# Mutating a minibinder against a TetR family regulator

The target is a TetR family transcriptional regulator from Actinomycetes.

Target sequence: MNPAQTTPQQTRQASPHKRADARRNHERVFAAALEVFEEFGLQGTVPQVAERAAVGKATVYRSYPTKDDLVAAVVRHRLAELDRVTAPALAEAEPARAFDTYVILLFENLARDRLLSEALAEGRSTTYTGPLLDRLAALMDAARTAGRIRSDANPLDLRVVLCGMCLQLIYLAERDPARWRRYGELTLQALRP

Starting binder sequence: NDDIIEAILDYMDKLGEQLDKARRKKNSGGNDAWEQDAIEEEIRELKKKLSYARFLFELYESA

A model of the two together, with the target as the first chain:
Amino acid sequence: MNPAQTTPQQTRQASPHKRADARRNHERVFAAALEVFEEFGLQGTVPQVAERAAVGKATVYRSYPTKDDLVAAVVRHRLAELDRVTAPALAEAEPARAFDTYVILLFENLARDRLLSEALAEGRSTTYTGPLLDRLAALMDAARTAGRIRSDANPLDLRVVLCGMCLQLIYLAERDPARWRRYGELTLQALRP
Amino acid sequence: NDDIIEAILDYMDKLGEQLDKARRKKNSGGNDAWEQDAIEEEIRELKKKLSYARFLFELYESA
């Protein structure tokens, strides 16, 4: 049954001091997660994040119920960074050029993003990468509607190419951005009408 | 209590390690369809255990 030590007082609220501490701990945990997953990719662990943040494991688990939640938060952050970098170029481009620009920048950045590239290589999980794949599909649809890519290509084709490329390049230990960019360029050539 | 909470957290850590291993096994290649289905079921069961361990953590922490 419920704990015998429950107090009857129900008006307690976290003090401004305790709320500030919780926000500081949350920020420390997230900053540590960025470092751990950059260093270890998907093999990074909650205990490693706790150690890096100099907090107890309970603090990490309060903020992020599972490692999947931590990974999802870091992936969202990486995607927001990519959006900031790509936004000027996308604003100036026709739909096909916006798609081309995004593919090239994404492929280049994946060479340096251990966590995101490993999550894509996993291939069957949309927990971490679903928002990215949805964005690519939307850009691809706009380019196809504008007649800039072949009419028989669909988002699954791009997903297979992207995830397969990540898997193989990681297996080969290839991390040169110029090599990853090249495969983006080849993919765009294959998609031409 | 603190001993029970620490045991729950250690269990969550262990489940996380097992989940990581199962995912690597899923993605290693060479699995036939039966092996792939078995690994996916293992992942589902590990996620259920993790969800329950999280419930216990919250329960004992609030006590």

The complexes described here are computer models, and every binding outcome is predicted from them rather than measured.

## Trial 1: Arg23Lys and Phe55Arg

The starting binder is the first reference. Its Arg23, in helix 1, forms a salt bridge with target Asp68, while Phe55, in helix 2, makes no lasting target contact.

Carrying both mutations, the binder is predicted to attach less firmly, so the reference stays. Lys23 keeps the bridge and Arg55 finds no partner, but binder Lys26 stops packing against target Arg124. That loss may contribute.

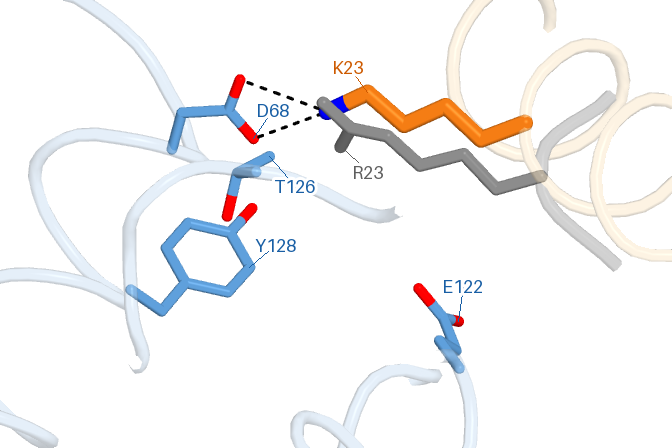
Arg23Lys near target Asp68, Glu122 and Tyr128, with the old side chain gray, the new one orange and target residues blue. The close-ups each come from a single predicted structure, whose polar contacts are dashed; a bond that most other predictions lack is treated as absent in the text.

## Trial 2: Leu9Tyr and Ala63Trp

Leu9, in helix 1, nestles against target Lys57, Ala58 and Tyr61. Ala63, at the binder's tail, has no steady partner.

Introducing these mutations is expected to lower binding sharply, and neither is kept. The model cannot place the variant reliably. Tyrosine may be too bulky for the leucine's site, although the tryptophan could also matter.

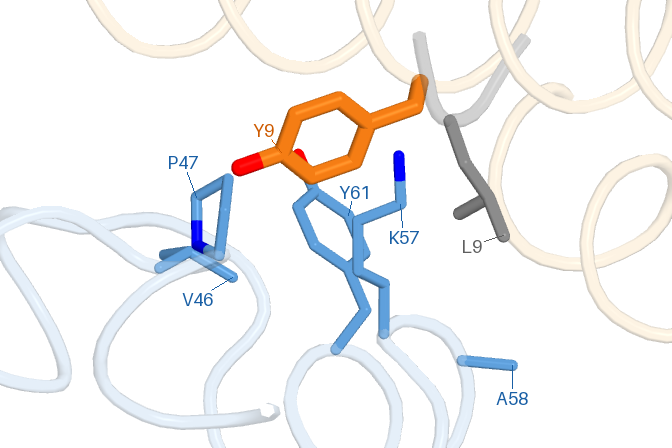
Leu9Tyr beside target Lys57, Ala58 and Tyr61.

## Trial 3: Glu6Lys, Leu50Met and Ala63Lys

Glu6, in helix 1, only grazes target Lys57. Leu50, in helix 2, rests on target Thr66, and Ala63 has no regular contact.

The predicted effect on affinity is strongly detrimental, and the set is dropped. No trustworthy binding arrangement emerges. Lys6 would put a positive charge near target Lys57, making repulsion one possible cause.

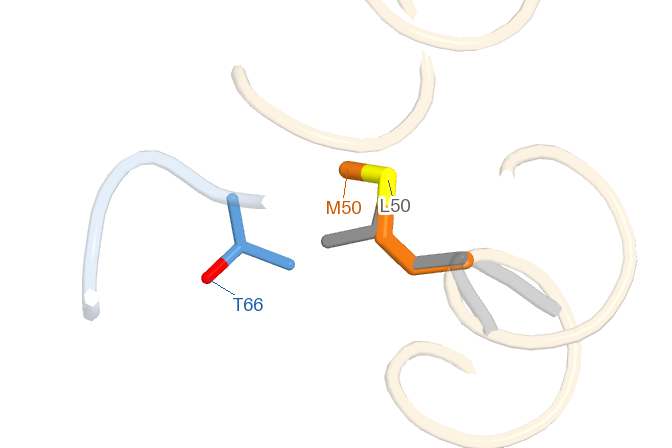
Leu50Met near target Thr66, with the variant overlaid on the reference pose.

## Trial 4: Asp10Ala, Glu40Pro and Arg54Gly

Asp10, in helix 1, forms a salt bridge with target Lys57, as does Glu40, in helix 2, with target Arg124. Arg54, also in helix 2, hydrogen-bonds to the backbone of target Tyr61 and lies against target Pro65.

With these mutations, the binder should attach far less firmly according to the model, and the reference stands. Its placement becomes uncertain. Three interacting side chains disappear together, and proline and glycine both tend to destabilize helices.

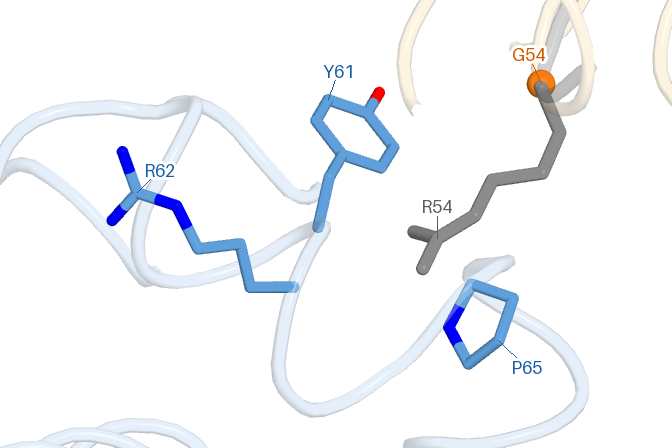
Arg54Gly near target Tyr61 and Pro65, with the variant superimposed on the reference pose.

## Trial 5: Gly16Asn and Asn27Ala

Both positions lie in helix 1. Gly16 makes no steady contact, while Asn27 leans on target Glu122.

Introducing the pair is predicted to raise binding, and this variant becomes the reference. Asn16 hydrogen-bonds to target Tyr61 and packs against target Lys67, while Ala27 still touches target Glu122. Filling an empty position with a small polar side chain is a plausible explanation, though alanine's preference for helices may help too.

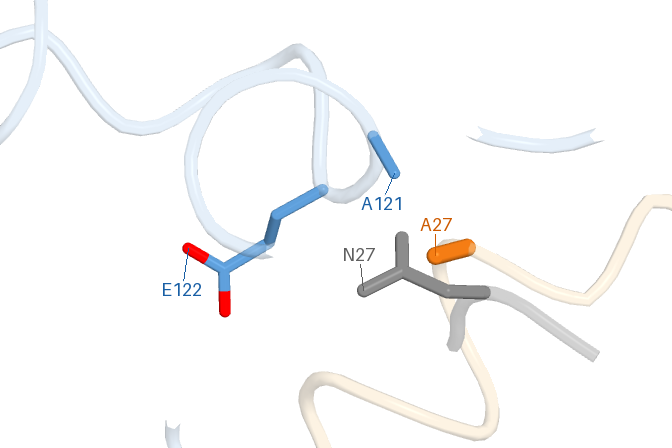
Asn27Ala beside target Ala121 and Glu122.

## Trial 6: Asp13Ser and Arg54Asn

Asp13, in helix 1, packs against target Pro47 and Lys57, pairs with the lysine's charge and hydrogen-bonds to target Tyr61. Arg54 contacts target Tyr61 and Pro65.

The computed effect on affinity is severely detrimental, so both are discarded. The model finds no convincing complex. Serine cannot form a salt bridge, and asparagine may fall short of the arginine's partners.

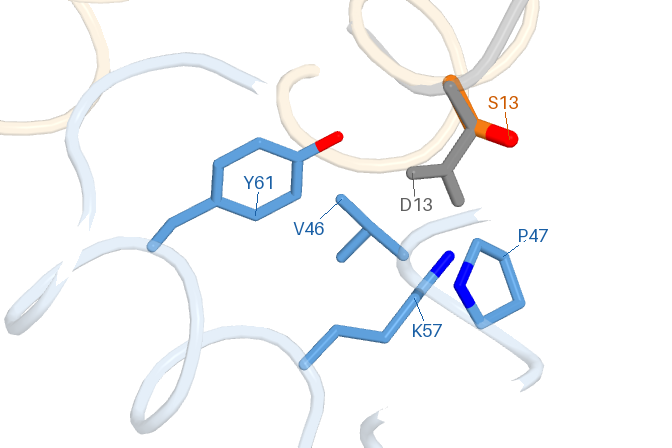
Asp13Ser near target Pro47, Lys57 and Tyr61, with the variant placed on the reference pose.

## Trial 7: Leu50Asn and Glu61His

Leu50 sits against target Thr66. Binder Glu61, late in helix 2, packs along target Arg62 and forms a salt bridge with it.

Carrying these mutations, the binder is expected to attach much less firmly, and the reference is retained. Asn50 scarcely reaches the threonine. His61 keeps the packing but offers the arginine a hydrogen bond in place of an opposite charge. Either weakened contact could be responsible.

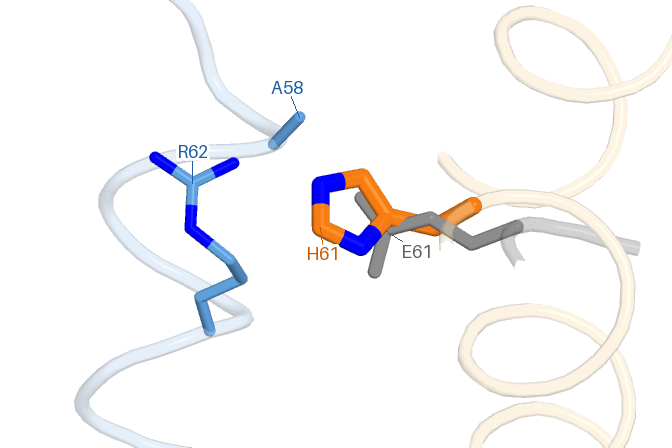
Glu61His beside target Ala58 and Arg62.

## Trial 8: Glu6Leu, Arg23Lys and Phe57Met

Glu6 brushes target Lys57. Arg23 bridges to target Asp68 and, in this reference, also hydrogen-bonds to target Tyr128. Phe57, in helix 2, lies against target Ala58, Tyr61 and Arg62.

Introducing all three is predicted to lower binding greatly, and none is kept. The variant has no dependable pose. Flexible methionine may be a poor replacement for the flat ring, but its effect is not isolated.

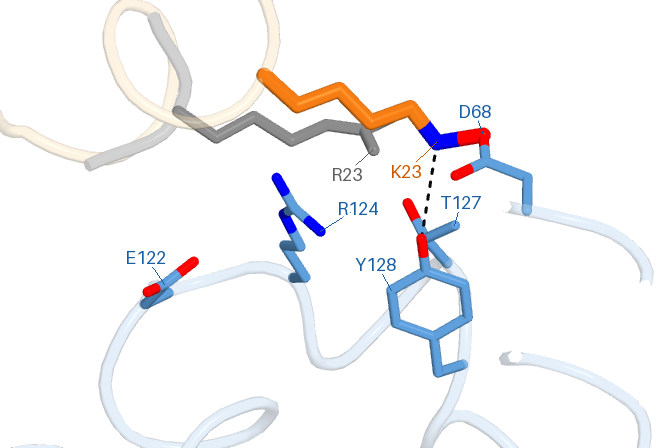
Arg23Lys near target Asp68, Arg124 and Tyr128.

## Trial 9: Asn16Phe and Arg54Trp

Asn16 hydrogen-bonds to target Tyr61 and touches target Lys67. Arg54 reaches the same tyrosine's backbone and target Pro65.

The expected effect on affinity is highly detrimental, leaving the reference in place. How the variant would sit is unclear. Phenylalanine cannot make the asparagine's hydrogen bond, and two large rings may crowd this stretch of the target.

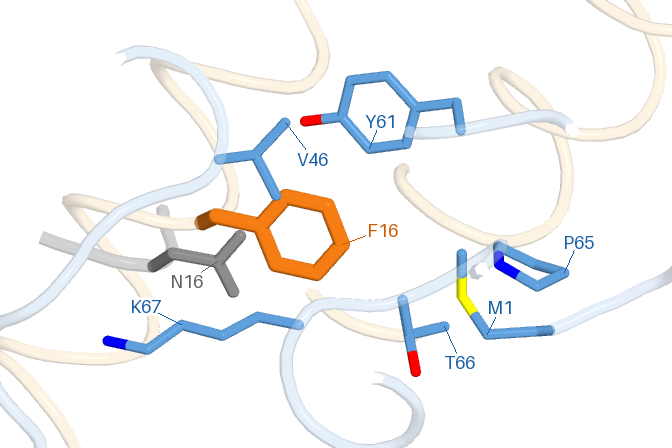
Asn16Phe near target Tyr61, Pro65, Thr66 and Lys67.

## Trial 10: Arg23Gln and Lys26Leu

Arg23 engages target Asp68 and Tyr128. Lys26, a turn further along helix 1, packs against target Arg124 despite their like charges.

With this pair, the modeled binder attaches far less firmly, so it is set aside. Gln23 trades its polar contacts for packing on target Arg124, and Leu26 loses steady contact. Elsewhere, binder Glu6 gains a salt bridge to target Lys57, and binder Asp20 packs against target Lys67. These gains apparently fail to offset the combined losses.

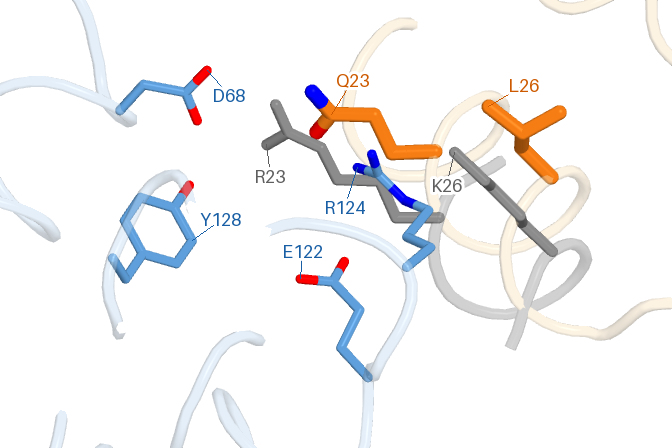
Arg23Gln and Lys26Leu near target Asp68, Arg124 and Tyr128.

## Trial 11: Asp10Glu and Leu50Val

Asp10 pairs with target Lys57, and Leu50 rests against target Thr66.

Introducing these mutations is predicted to leave binding about the same, and the reference is unchanged. Glu10 keeps the salt bridge and Val50 the packing, while binder Arg24 gains a hydrogen bond to target Gln43. Both replacements preserve the original chemistry, which probably explains the tolerance.

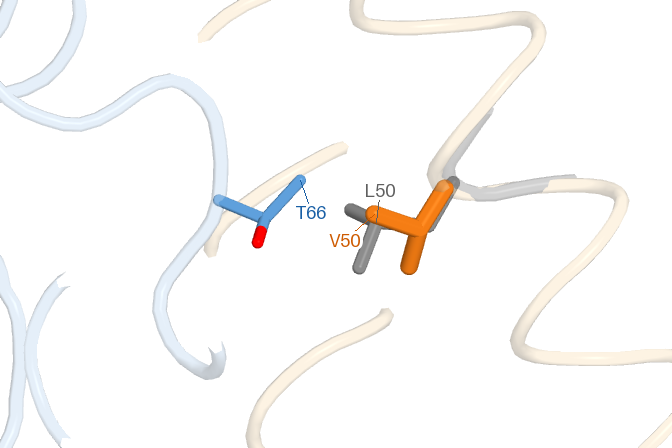
Leu50Val beside target Thr66.

## Trial 12: Glu6Gln and Arg24Glu

Glu6 makes glancing contact with target Lys57. Arg24, in helix 1, packs against target Gln43.

The predicted effect on affinity is detrimental, and the pair is dropped. Gln6 still only skims the lysine, and Glu24 hydrogen-bonds to the glutamine. These contacts do not explain the decline, though losing a negative charge near target Lys57 might contribute.

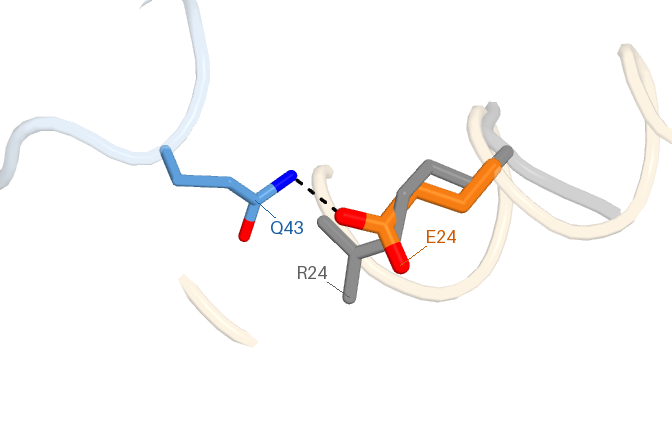
Arg24Glu beside target Gln43.

## Trial 13: Leu9Gln and Arg54Phe

Leu9 fits against target Lys57, Ala58 and Tyr61. Arg54 bonds to that tyrosine's backbone and packs against target Pro65.

Carrying both mutations, the binder is predicted to attach much less firmly, so the reference holds. Gln9 touches the same residues, Phe54 keeps only the proline contact, and binder Asp20 gains packing on target Lys67. A polar amide may suit the leucine's largely nonpolar site poorly, but Phe54 could share the blame.

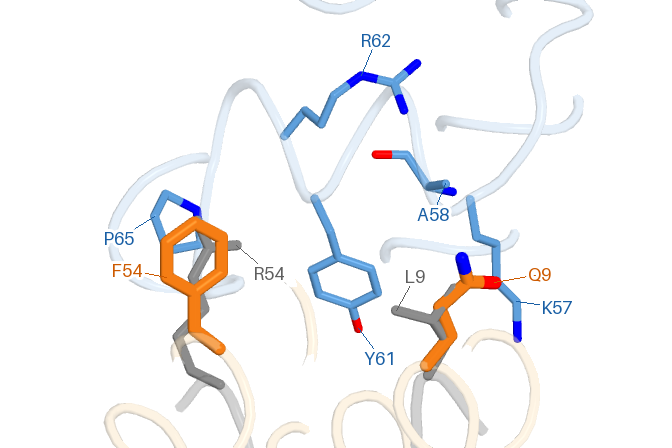
Leu9Gln and Arg54Phe near target Lys57, Ala58, Tyr61 and Pro65.

## Trial 14: Arg23His and Arg54Tyr

Arg23 makes polar contacts with target Asp68 and Tyr128, while Arg54 meets target Tyr61 and Pro65.

Introducing these mutations is expected to raise binding, and both enter the reference. The arginines' polar contacts vanish: His23 packs on target Arg124 and Tyr54 on target Pro65. Elsewhere, binder Glu6 bridges to target Lys57, Asp13 adds a backbone hydrogen bond with target Tyr61, and Asn16 bonds to the backbone of target Lys67.

Rings often pack well against arginine and proline, and these two may let helix 1 seat better. Neither can be credited alone.

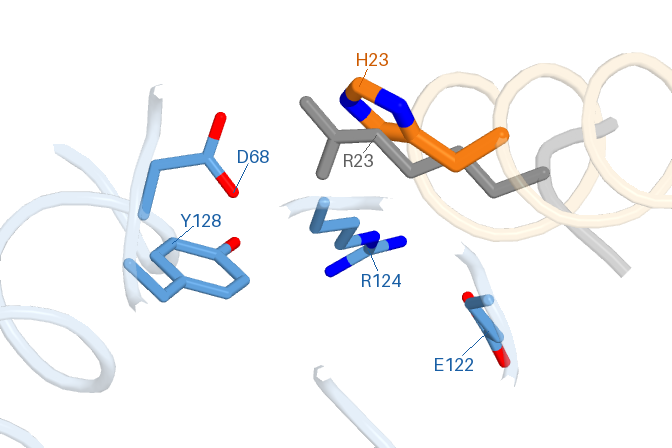
Arg23His near target Asp68, Arg124 and Tyr128.

## Trial 15: Asp10Asn and Glu58Arg

Asp10 forms its salt bridge with target Lys57. Glu58, in helix 2, has no steady partner.

Little or no effect on affinity is expected, and the reference stays. Asn10 hydrogen-bonds to the lysine, binder Glu6 loses its bridge there, and Arg58 just brushes target Arg62. A neutral hydrogen-bonding group seems sufficient at position 10.

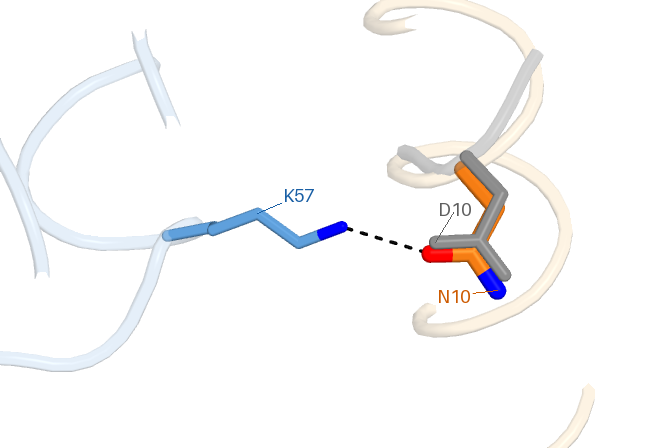
Asp10Asn beside target Lys57.

## Trial 16: Asp13Glu, Asp20Met and Tyr54Phe

Asp13 ties together target Pro47, Lys57 and Tyr61. Asp20, in helix 1, packs against target Lys67 and forms a salt bridge with it. Tyr54 lies on target Pro65.

With these mutations, the binder is predicted to attach far less firmly, and all are discarded. No reliable pose is found. Glutamate may be too long for the close network at position 13, methionine removes a charge pair, and phenylalanine lacks the tyrosine's hydroxyl. Their contributions cannot be separated.

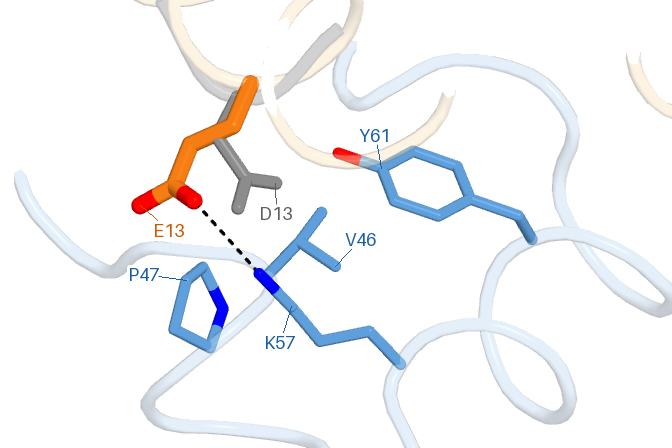
Asp13Glu near target Pro47, Lys57 and Tyr61.

## Trial 17: His23Met and Ala27Arg

His23 packs against target Arg124, and Ala27 against target Glu122.

Introducing the pair lowers the computed binding, so the reference remains. Met23 keeps the packing. Arg27 forms a salt bridge and a backbone hydrogen bond with target Glu122 and touches target Gly123, but also approaches the positive charge of target Arg124. That repulsion, or the loss of the histidine ring, may outweigh the added contacts.

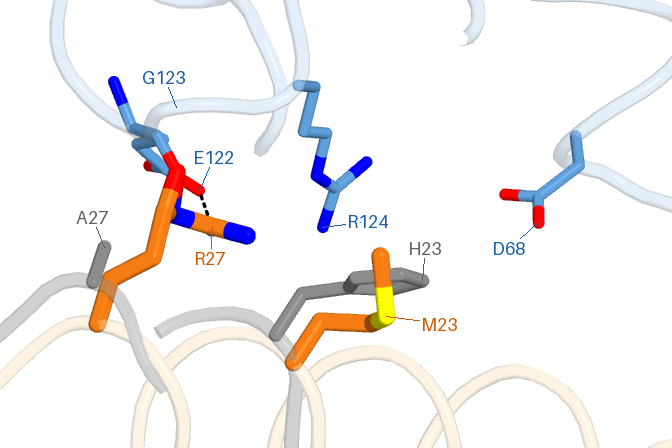
Ala27Arg and His23Met near target Glu122, Gly123 and Arg124.

## Trial 18: Asp10Asn, Glu45Gln and Leu50Gln

Asp10 pairs with target Lys57. In helix 2, Glu45 has no lasting contact and Leu50 packs against target Thr66.

The predicted effect on affinity is beneficial, and the variant becomes the reference. Asn10 hydrogen-bonds to the lysine, binder Glu6 again loses its bridge, Gln45 finds no partner, and Gln50 still packs on the threonine. The contacts offer no clear explanation. Asp10Asn brought no predicted gain alongside Glu58Arg, which tentatively points to the glutamines.

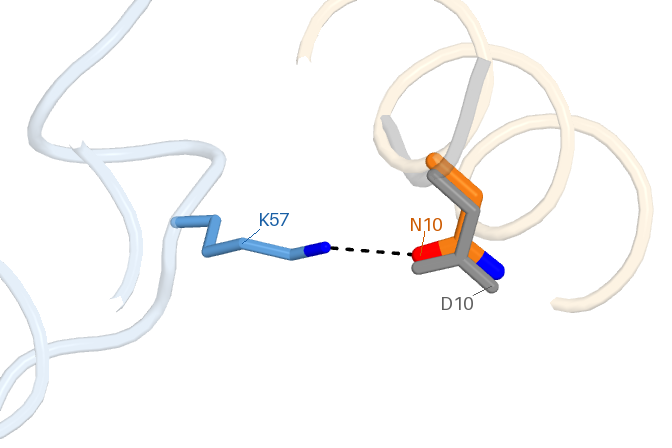
Asp10Asn next to target Lys57.

## The resulting binder

The best design overall comes from trial 18 and carries Asp10Asn, Gly16Asn, Arg23His, Asn27Ala, Glu45Gln, Leu50Gln and Arg54Tyr. It is predicted to bind far better than the starting binder, and its interface is modeled with confidence.

Final binder sequence: NDDIIEAILNYMDKLNEQLDKAHRKKASGGNDAWEQDAIEEEIRQLKKKQSYAYFLFELYESA

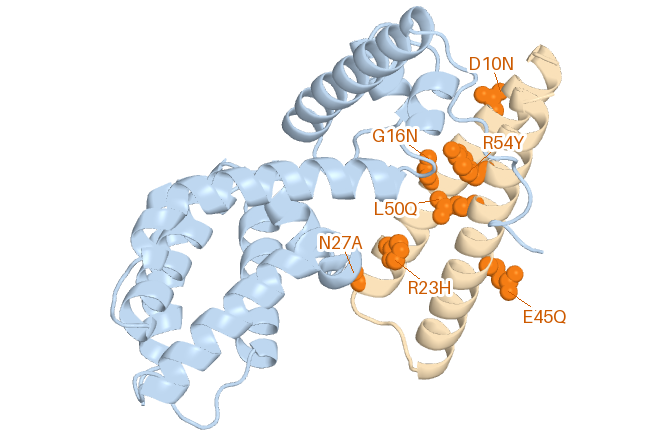
The whole final complex, with the target pale blue, the binder pale orange and side chains that differ from the start as orange spheres.

## What this target wants from a binder

The predictions favor nonpolar packing around target Tyr61, supplied by binder Leu9, Met12 and Phe57. Small polar side chains complete this center: Asp13 links target Lys57 and Tyr61, and Asn16 links target Tyr61 and Lys67. Position 10 accepts an acid or an amide facing target Lys57.

Further out, the models favor acids opposite positive charges, with binder Asp20 facing target Lys67 and Arg124, and binder Glu61 facing target Arg62. They also favor His23 on target Arg124 together with Tyr54 on target Pro65. Against target Thr66, binder position 50 accommodates leucine, valine or glutamine.

The predictions argue against replacing binder Leu9, Asp13, Asp20, Phe57 or Glu61, putting a bulky ring at position 16, introducing helix breakers, or adding positive charge near target Lys57 or Arg124. Because every trial combines mutations, these preferences for individual positions remain inferences.